The target was the probable GTP-binding protein EngB.

Target sequence: MIIKKAEYTISSPRESMCPKDTKPEFAFIGRSNVGKSSLINMLTNRKALAKTSSKPGKTLLINHFIINNEWYLVDLPGYGYAQGSSTKSSQRRLEQMIAGYILQRKQLVNLFVLIDIRHEQQRIDREFVDWLGESGVPFCIVFTKSDKLTAGKVRANAEQWMHALEDRWESLPPYFITSSSKHEGGEAVLDYIEQCIHMDEAAAEDAPDVAAEAAAKDAAKDAAEAENATEAE

Starting minibinder sequence: MTEELRKFLKALQLFLKAKNPEEILKAYDEAQKLADEIKETVTGKLTAEIFEAFRVYRALRRKYLRAVEKIKEEAAR

Computed backbone of the complex, before any changes:
């Protein structure tokens, strides 16, 4: 996918206040300092786009960016417990807002969960990913900051993180390996988004659900194989 | 495959075949009900079949939204 236009649209405190049109949404979520803003800037080829959603008062909102007048990139607040001891009621409200968007937003096609490749699987990330599976929410893992490790270490860490899911997950979610500083891996993410958009369009036409299911499965498999194959170096 | 998953997949096929806005709304309501029932019974391993069924369901949710939009546009004429 080539990005011709990427612009801020709106910040919303909850799903019910998000844009009312029918454009597909692709949301990005991760813990603080995972590199989400840098990833968004890389994907959109814009230096300052994510600066709007990083401003004080907007980091806890749902931020919509219109892409090519065709789909929304959605920048979600991070899940998990905030450092600096937010109140328990404040954390619960944030979790409810995040869950509200993810569960209720009919426009949401796929969620990208950002994980820093340098760290072992954290309990909070595992709980979130398991909750997505239990809730029937399609998602992918996006490993960030791969430039901080050797290619062999990146492959080992990604594999270890994904294999930790096998105690409960029979079919693993797709994943991507990215480095915003090296401008690597963003094209695969955008290609996956494009494939999801085409799958959604096929489902809206007379295409049989078997064909739509097969196309979605092939796209997810191809993305996962491509990411796994990138570590042959 | 569970009977619940079989019912869900059948509802998704009917939803895909629905063409006029009223049929689409009815088919979506049934698919949503069955999706909620599946989520209530998920235990143990998350199977590939369940995960793929929800991917198809999520793709079809936008068909519902487009049908609602079309009804609103027709009412505005």
């Amino acid at each position: 996918m080539i990005i011709k236009k990427a612009e801020y649209t709106i910040s919303s405190p909850r799903e019910s206040m998000c844009p009312k049109d029918t454009k597909p949404e692709f949301a990005f979520i991760g813990r603080s300092n995972v590199g989400k803003s840098s990833l968004i800037n890389m994907l959109t080829n814009r230096k300052a786009l994510a600066k709007t959603s990083s401003k004080p008062g907007k980091t806890l909102l749902i931020n919509h960016f219109i892409i090519n007048n065709e789909w929304y990139l959605v920048d979600l607040p991070g899940y998990g417990y905030a450092q600096g001891s937010s109140t328990k009621s404040s954390q619960r409200r944030l979790e409810q807002m995040i869950a509200g968007y993810i569960l209720q937003r009919k426009q949401l096609v796929n969620l990208f969960v950002l994980i820093d490749i340098r760290h072992e699987q954290q309990r909070i990330d595992r709980e979130f990913v398991d909750w997505l599976g239990e809730s029937g929410v399609p998602f992918c893992i996006v490993f960030t900051k791969s430039d901080k490790l050797t290619a062999g270490k990146v492959r080992a860490n990604a594999e270890q993180w994904m294999h930790a899911l096998e105690d409960r997950w029979e079919s693993l979610p797709p994943y991507f390996i990215t480095s915003s500083s090296k401008h690597e891996g963003g094209e695969a993410v955008l290609d996956y988004i494009e494939q999801c958009i085409h799958m959604d369009e096929a489902a809206a036409e007379d295409a049989p659900d078997v064909a739509a299911e097969a196309a979605a499965k092939d796209a997810a498999k191809d993305a996962a194989e491509a990411e796994n194959a990138t570590e042959a170096e | 495959m569970t009977e619940e998953l079989r019912k869900f997949l059948k509802a998704l096929q009917l939803f895909l075949k629905a063409k006029n806005p009223e049929e689409i709304l009815k088919a979506y309501d049934e698919a949503q009900k069955l999706a909620d029932e599946i989520k209530e019974t998920v235990t143990g391993k998350l199977t590939a079949e369940i995960f793929e069924a929800f991917r198809v369901y999520r793709a079809l949710r936008r068909k519902y939204l487009r049908a609602v939009e079309k009804i609103k546009e027709e009412a505005a004429r």

All structures and binding effects described here were predicted by computation, and none was measured in a laboratory.

## Design 1: R61W

R61W, in the binder's third helix, raised predicted affinity over the starting design. Arg61 had hydrogen-bonded to the backbone of target Gln104 and Arg105, but its positive charge sat close to target Lys106. Trp61 instead lay against target Thr22, Lys106 and Gln107, and the binder shifted. Trading charge repulsion for a broad packing surface may have helped, and binder Arg58 now bonded to the backbone of target Arg105 and Leu108. The mutation was kept.

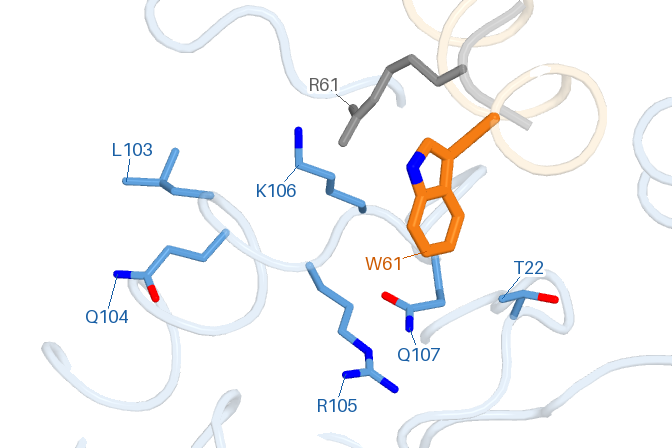
R61W, with the old side chain in gray, the new one in orange, and target residues including Thr22, Lys106 and Gln107 in blue. Here and below, any dashes link polar atoms that lie close in one sampled model; some don't hold up in repeat predictions, and the text doesn't count them.

## Design 2: Q13E and R58Y

With Q13E in helix 1 and R58Y in helix 3, the binder was predicted to bind much more weakly than design 1. Gln13 had only grazed target Ala215, and Glu13 made no lasting contact. Tyr58 still touched target Pro138 but lacked the arginine's hydrogen bonds to the backbone of target Arg105 and Leu108. That looked the likelier cause, though this pair alone could not settle it. Neither mutation was kept.

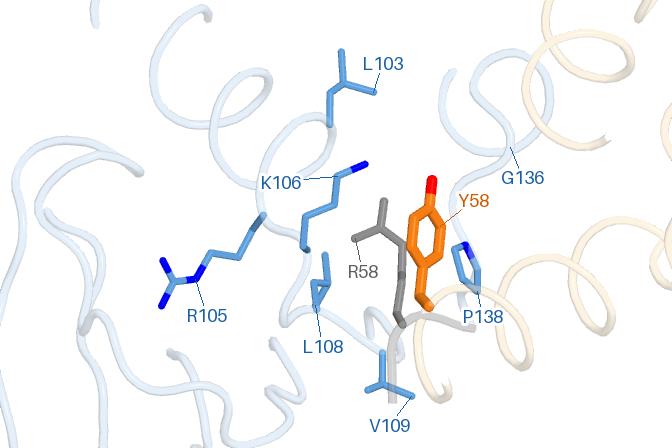
R58Y, shown with target residues including Arg105, Leu108 and Pro138.

## Design 3: Q13E

Q13E alone left predicted affinity about level with design 1, which remained the best design so far. The faint contact with target Ala215 disappeared, the binder moved, and its Lys63 lost a salt bridge to target Asp200. Apparently neither contact was worth much.

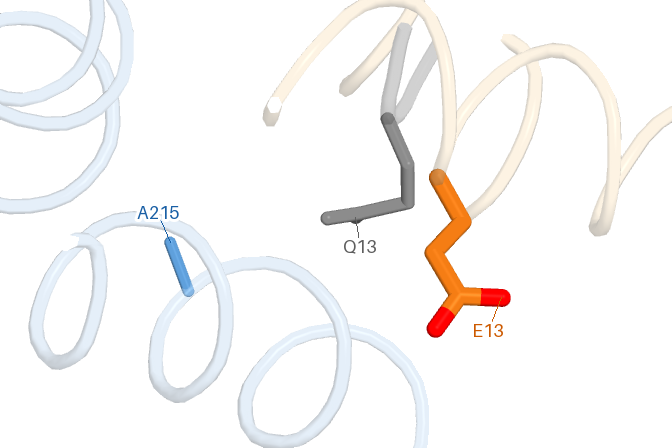
Q13E, shown with target Ala215.

## Design 4: R58Y

R58Y by itself gave a far lower predicted affinity than design 1 and was dropped. Again the ring rested on target Pro138 without replacing the bonds to target Arg105 and Leu108, and as the binder shifted, its Arg55 lost a hydrogen bond to target Asn110. Arginine can donate hydrogen bonds to several backbone carbonyls at once, which tyrosine cannot, so this target loop was probably left without a suitable partner.

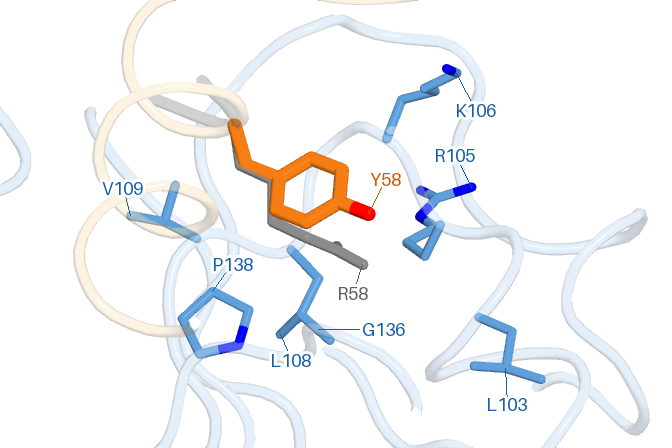
R58Y among target residues including Arg105, Leu108, Val109 and Pro138.

## Design 5: Q13E and W61R

Combining Q13E with the reversion W61R made binding less likely, by the model, and design 1 stayed ahead. Where Trp61 had spanned target Thr22, Lys106 and Gln107, Arg61 touched only Lys106. Binder Arg58 also lost its bond to the backbone of target Arg105. Since Q13E alone had been neutral, the reversion was the probable cause.

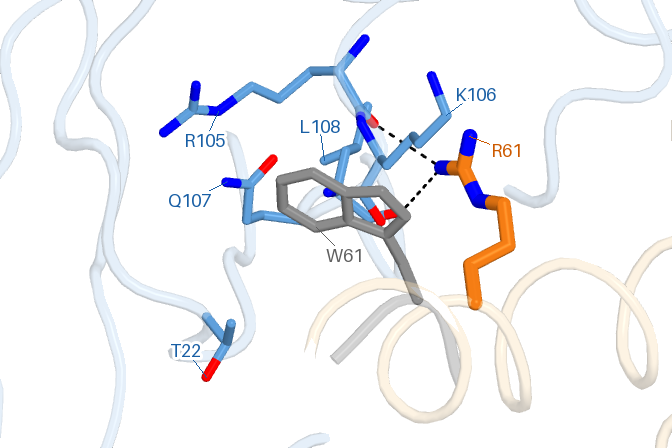
W61R beside target residues including Thr22, Lys106 and Gln107.

## Design 6: R58M

R58M was predicted to bind far more weakly than design 1 and was set aside. The model could not place this binder reliably, so there were no new contacts to read. Methionine retains much of arginine's length but donates no side-chain hydrogen bonds, again suggesting that the backbone of target Arg105 and Leu108 needed a donor.

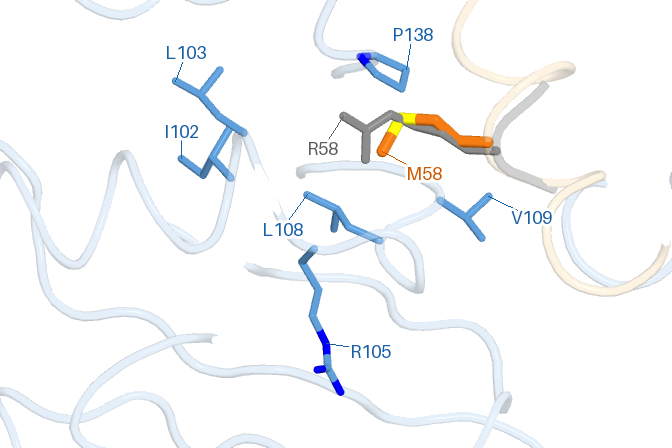
R58M, with target residues including Arg105, Leu108 and Pro138.

## Design 7: V42R and A48L

Predicted affinity fell far below that of design 1 with V42R, in the loop before helix 3, and A48L, at the start of that helix. Arg42 gained hydrogen bonds to the backbone of target Gly133 and Glu134, where valine had made little contact. Leu48, however, lost alanine's backbone-to-backbone bond with target Ser171 and its packing on target Leu172, and binder Lys63 parted from target Asp200. The larger leucine may have held the backbones apart, but the mutations were not tested separately. Both were discarded.

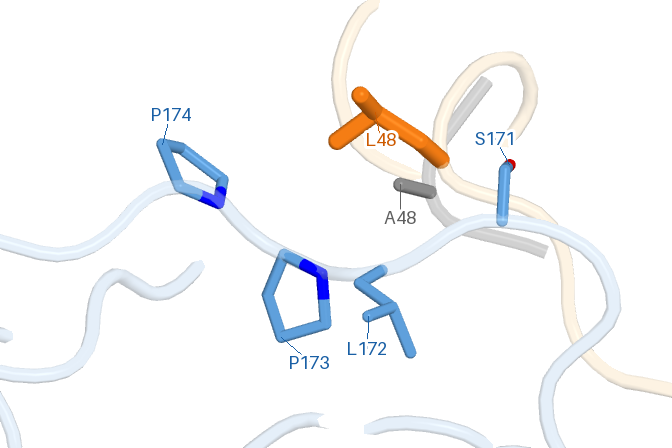
A48L next to target Ser171, Leu172, Pro173 and Pro174.

## Design 8: V42S, R55Y and R62N

V42S in the loop, with R55Y and R62N in helix 3, was much less likely to bind than design 1, by the model, and was not kept. No dependable complex emerged. Val42 had hardly touched the target, whereas Arg55 had hydrogen-bonded to target Asn110 and Tyr192, and Arg62 had lain along target Thr22, Lys23 and Pro24. The arginines had more to lose, but no single mutation could be blamed.

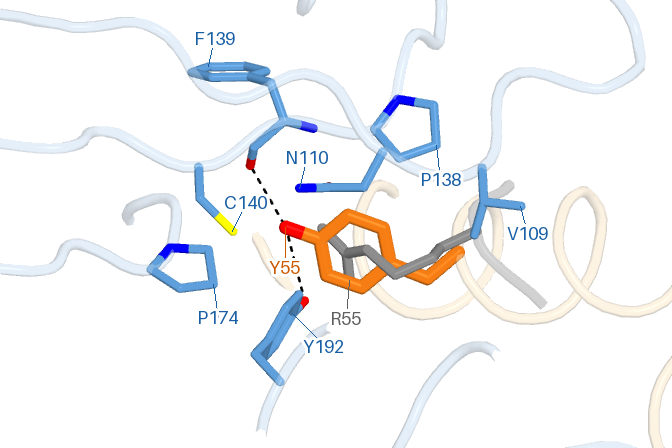
R55Y, with target residues including Asn110, Pro138 and Tyr192.

## Design 9: Q13E, R58Y and W61R

Together, Q13E, R58Y and W61R gave a binder predicted to bind more tightly than design 1. Glu13 again had no steady contact. In a shifted pose, Arg61 took over the hydrogen bonds to the backbone of target Arg105 and Leu108 from Arg58, while Tyr58 packed against target Val109 and Pro138.

Designs 2 and 5 had each lacked one of the helix 3 mutations, and both had lost predicted affinity, so the positions depended on each other. Tyrosine seemed to suit the nonpolar patch at position 58, provided that an arginine at 61 served the target backbone. All three mutations were carried forward.

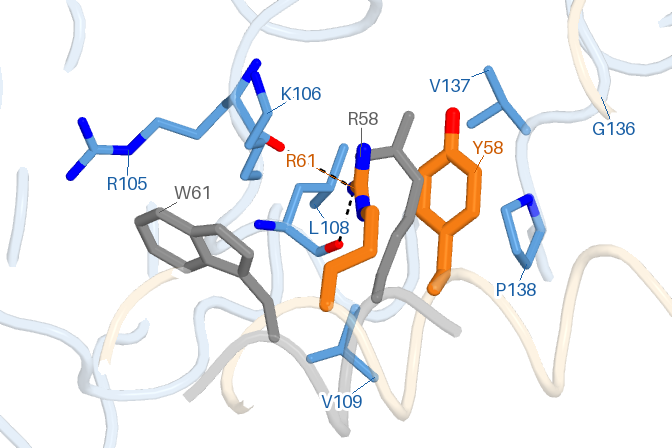
R58Y and W61R, with target residues including Arg105, Leu108, Val109 and Pro138.

## Design 10: Y28W, L60F and L65I

Y28W in helix 2, with L60F and L65I in helix 3, made no appreciable difference to predicted affinity. Trp28 met target Lys106 as tyrosine had, and Ile65 retained leucine's contacts with target Thr22, Lys106 and Gln107. Phe60 reached further than leucine, onto target Met199, Asp200 and Ala203, without a net gain for the design. These conservative swaps appeared tolerated as a group, and design 9 remained the best design so far.

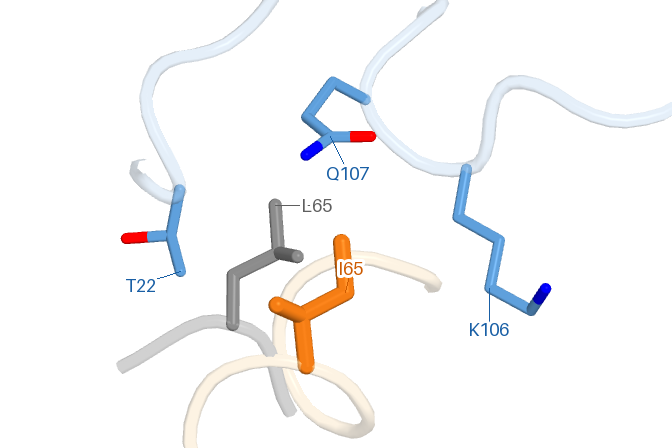
L65I against target Thr22, Lys106 and Gln107.

## Design 11: Q32E and T47R

Predicted affinity rose above that of design 9 with Q32E in helix 2 and T47R in the following loop. Gln32 had only brushed target Lys106, whereas Glu32 formed a salt bridge with it. Arg47 lay against target Glu170 as threonine had, and binder Ala48 gained a backbone hydrogen bond to that glutamate. Each mutation placed a complementary charge beside a charged target residue, so either or both could have helped. Both were kept.

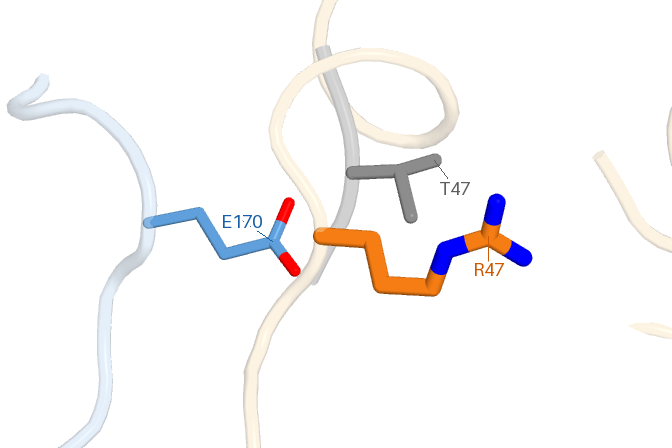
T47R beside target Glu170.

## Design 12: R62N

R62N was predicted to bind about as tightly as design 11 and was not adopted. Asn62 preserved the hydrogen bond to the backbone of target Thr22 and the contact with target Pro24, but gave up the salt bridge to target Asp200. That bridge seemed dispensable, perhaps because binder Arg66 also paired with the same aspartate.

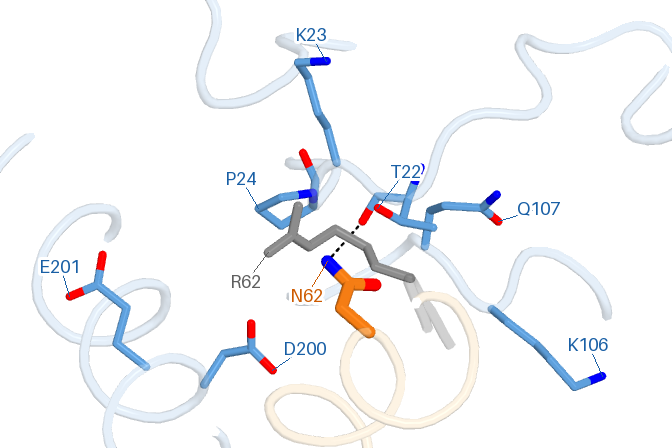
R62N, with target residues including Thr22, Pro24 and Asp200.

## Design 13: V42H and F54T

V42H in the loop and F54T in helix 3 lowered predicted affinity relative to design 11, and neither was retained. His42 lost valine's contact with target Glu134, while Thr54 still touched target Gly136. The binder shifted, and its Gly44 lost a backbone hydrogen bond to target Arg168. A loosened loop could explain the result, as could threonine covering the exposed target glycine less well than a flat ring.

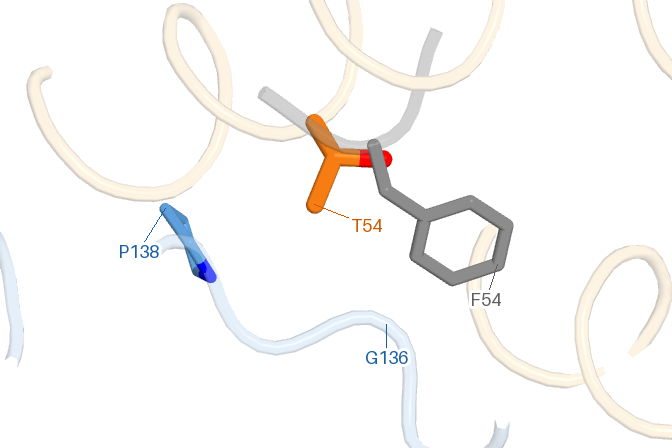
F54T near target Gly136 and Pro138.

## Design 14: E32L and R61M

By the model, E32L with R61M was far less likely to bind than design 11, and the pair was rejected. There was no trustworthy pose to inspect. Nonpolar side chains could reproduce neither Glu32's salt bridge to target Lys106 nor Arg61's bonds to the backbone of target Arg105 and Leu108. The binder plausibly lost its polar hold on this loop, though each mutation's share was unknown.

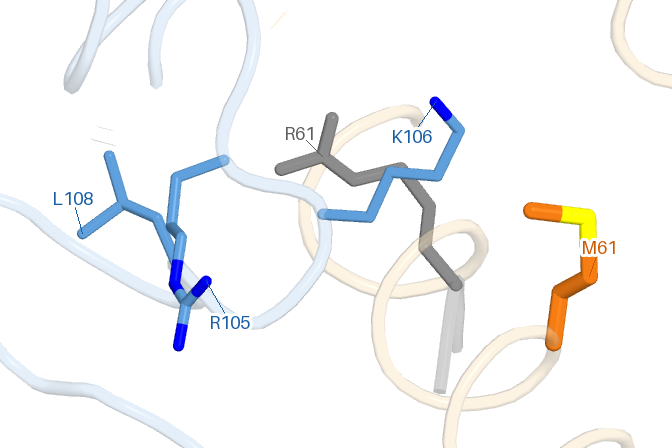
R61M, with the variant laid onto the earlier design's pose beside target Arg105, Lys106 and Leu108.

## Design 15: A59K, R62E and L65D

The helix 3 mutations A59K, R62E and L65D sharply reduced predicted affinity, leaving design 11 in place. The binder's position was uncertain, so only the old contacts offered clues. Ala59 had touched target Met199, Arg62 had paired with target Asp200, and Leu65 had covered target Thr22, Lys106 and Gln107. Glu62 might have repelled the aspartate, and charges at 59 and 65 could have been costly to bury.

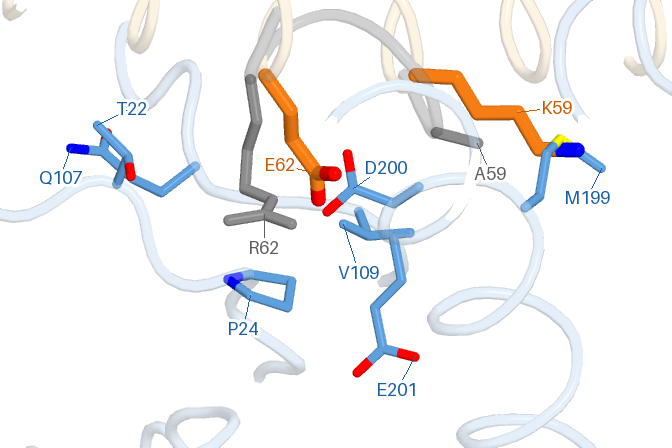
R62E and A59K, overlaid on the earlier design's pose, with target residues including Thr22, Met199 and Asp200.

## Design 16: R62M, L65D and R66M

A binder carrying R62M, L65D and R66M was predicted to bind much more weakly than design 11 and went no further. Neither methionine held a steady contact, so the arginines' salt bridges to target Asp200 were gone. Asp65 only skimmed target Lys106, from which binder Tyr28 and Tyr64 also withdrew. L65D was shared with design 15, making it a suspect, but losing both arginines could have mattered as much.

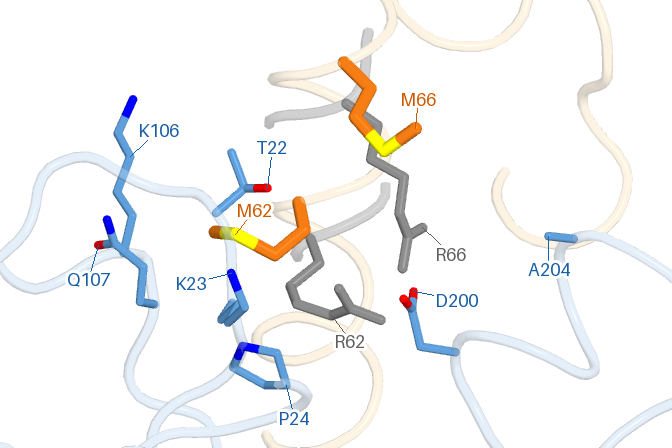
R62M and R66M, with target residues including Thr22, Asp200 and Ala204.

## Design 17: Y28L

Y28L, in helix 2, left predicted affinity far below that of design 11 and was not kept. Tyr28 had rested against target Lys106, which leucine scarcely reached. The binder moved, losing contacts that included Ala48's bond to target Glu170 and Tyr58's packing on target Val137. Since tryptophan had been tolerated in design 10, a large aromatic ring beside the lysine probably helped steady the whole arrangement.

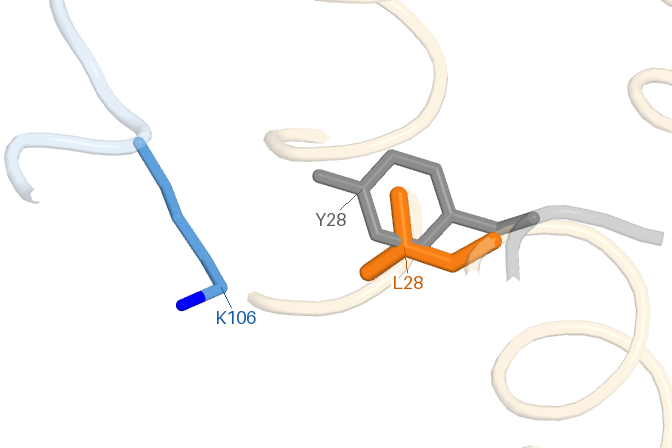
Y28L beside target Lys106.

## Design 18: E52L, A53G and L60D

E52L, A53G and L60D, all in helix 3, made binding much less likely than for design 11, by the model, and were discarded. No reliable pose was found, and the old contacts explained little: Glu52 had sat near the like charge of target Asp222, Ala53 had no steady partner, and Leu60 had lightly touched target Met199, Asp200 and Ala203. Glycine may have destabilized the helix, or Asp60 may have repelled target Asp200.

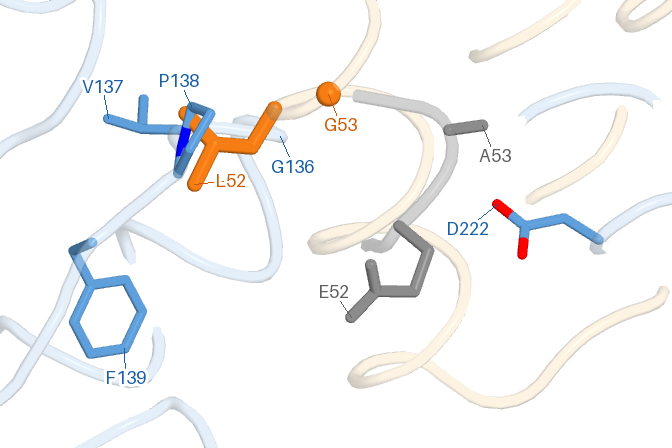
E52L and A53G, superimposed on the earlier design's pose, with target residues including Pro138 and Asp222.

## The best design and what EngB wants

Design 11 was the best overall and was predicted to bind far more tightly than the start. It carried Q13E, Q32E, T47R and R58Y, with position 61 returned to its original arginine.

Final sequence: MTEELRKFLKALELFLKAKNPEEILKAYDEAEKLADEIKETVTGKLRAEIFEAFRVYYALRRKYLRAVEKIKEEAAR

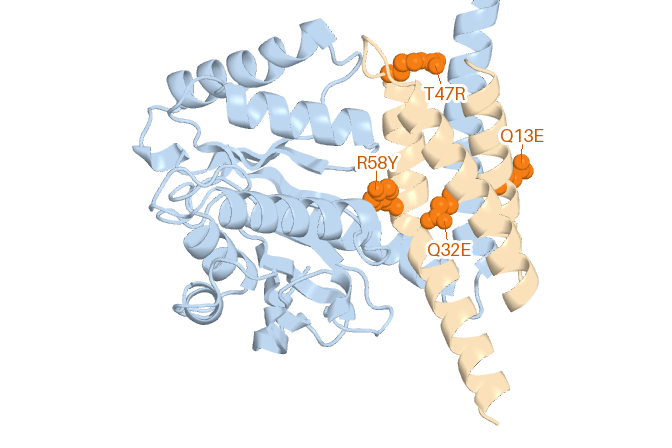
The whole final complex, with the target in pale blue, the binder in pale orange, and side chains that differ from the start as orange spheres.

The predictions favored, above all, a binder that engaged the target loop from Arg105 to Leu108. Its backbone called for an arginine, best supplied from binder position 61 while Tyr58 covered target Val109 and Pro138. Around target Lys106, the favored binder had an aromatic ring at 28, a branched nonpolar residue at 65 and glutamate at 32, whose benefit was seen only together with Arg47 beside target Glu170.

Elsewhere in the favored design, binder Leu46 paired its backbone with target Arg168 and Glu170, with Val42 and a small Ala48 nearby. Binder Phe51 and Phe54 covered the target surface around Gly136 and Pro138. Binder Arg62 and Arg66 faced target Asp200, although asparagine served about as well at 62.

The predictions disfavored leaving both 58 and 61 without arginine, and replacing the ring at 28 with leucine. On the less certain evidence of combined mutations, they also argued against acidic residues at 60, 62 or 65, added bulk at 48, a small residue at 54 and glycine within helix 3. Positions 58 and 61 were best chosen as a pair, since mutations that lowered predicted affinity apart raised it together.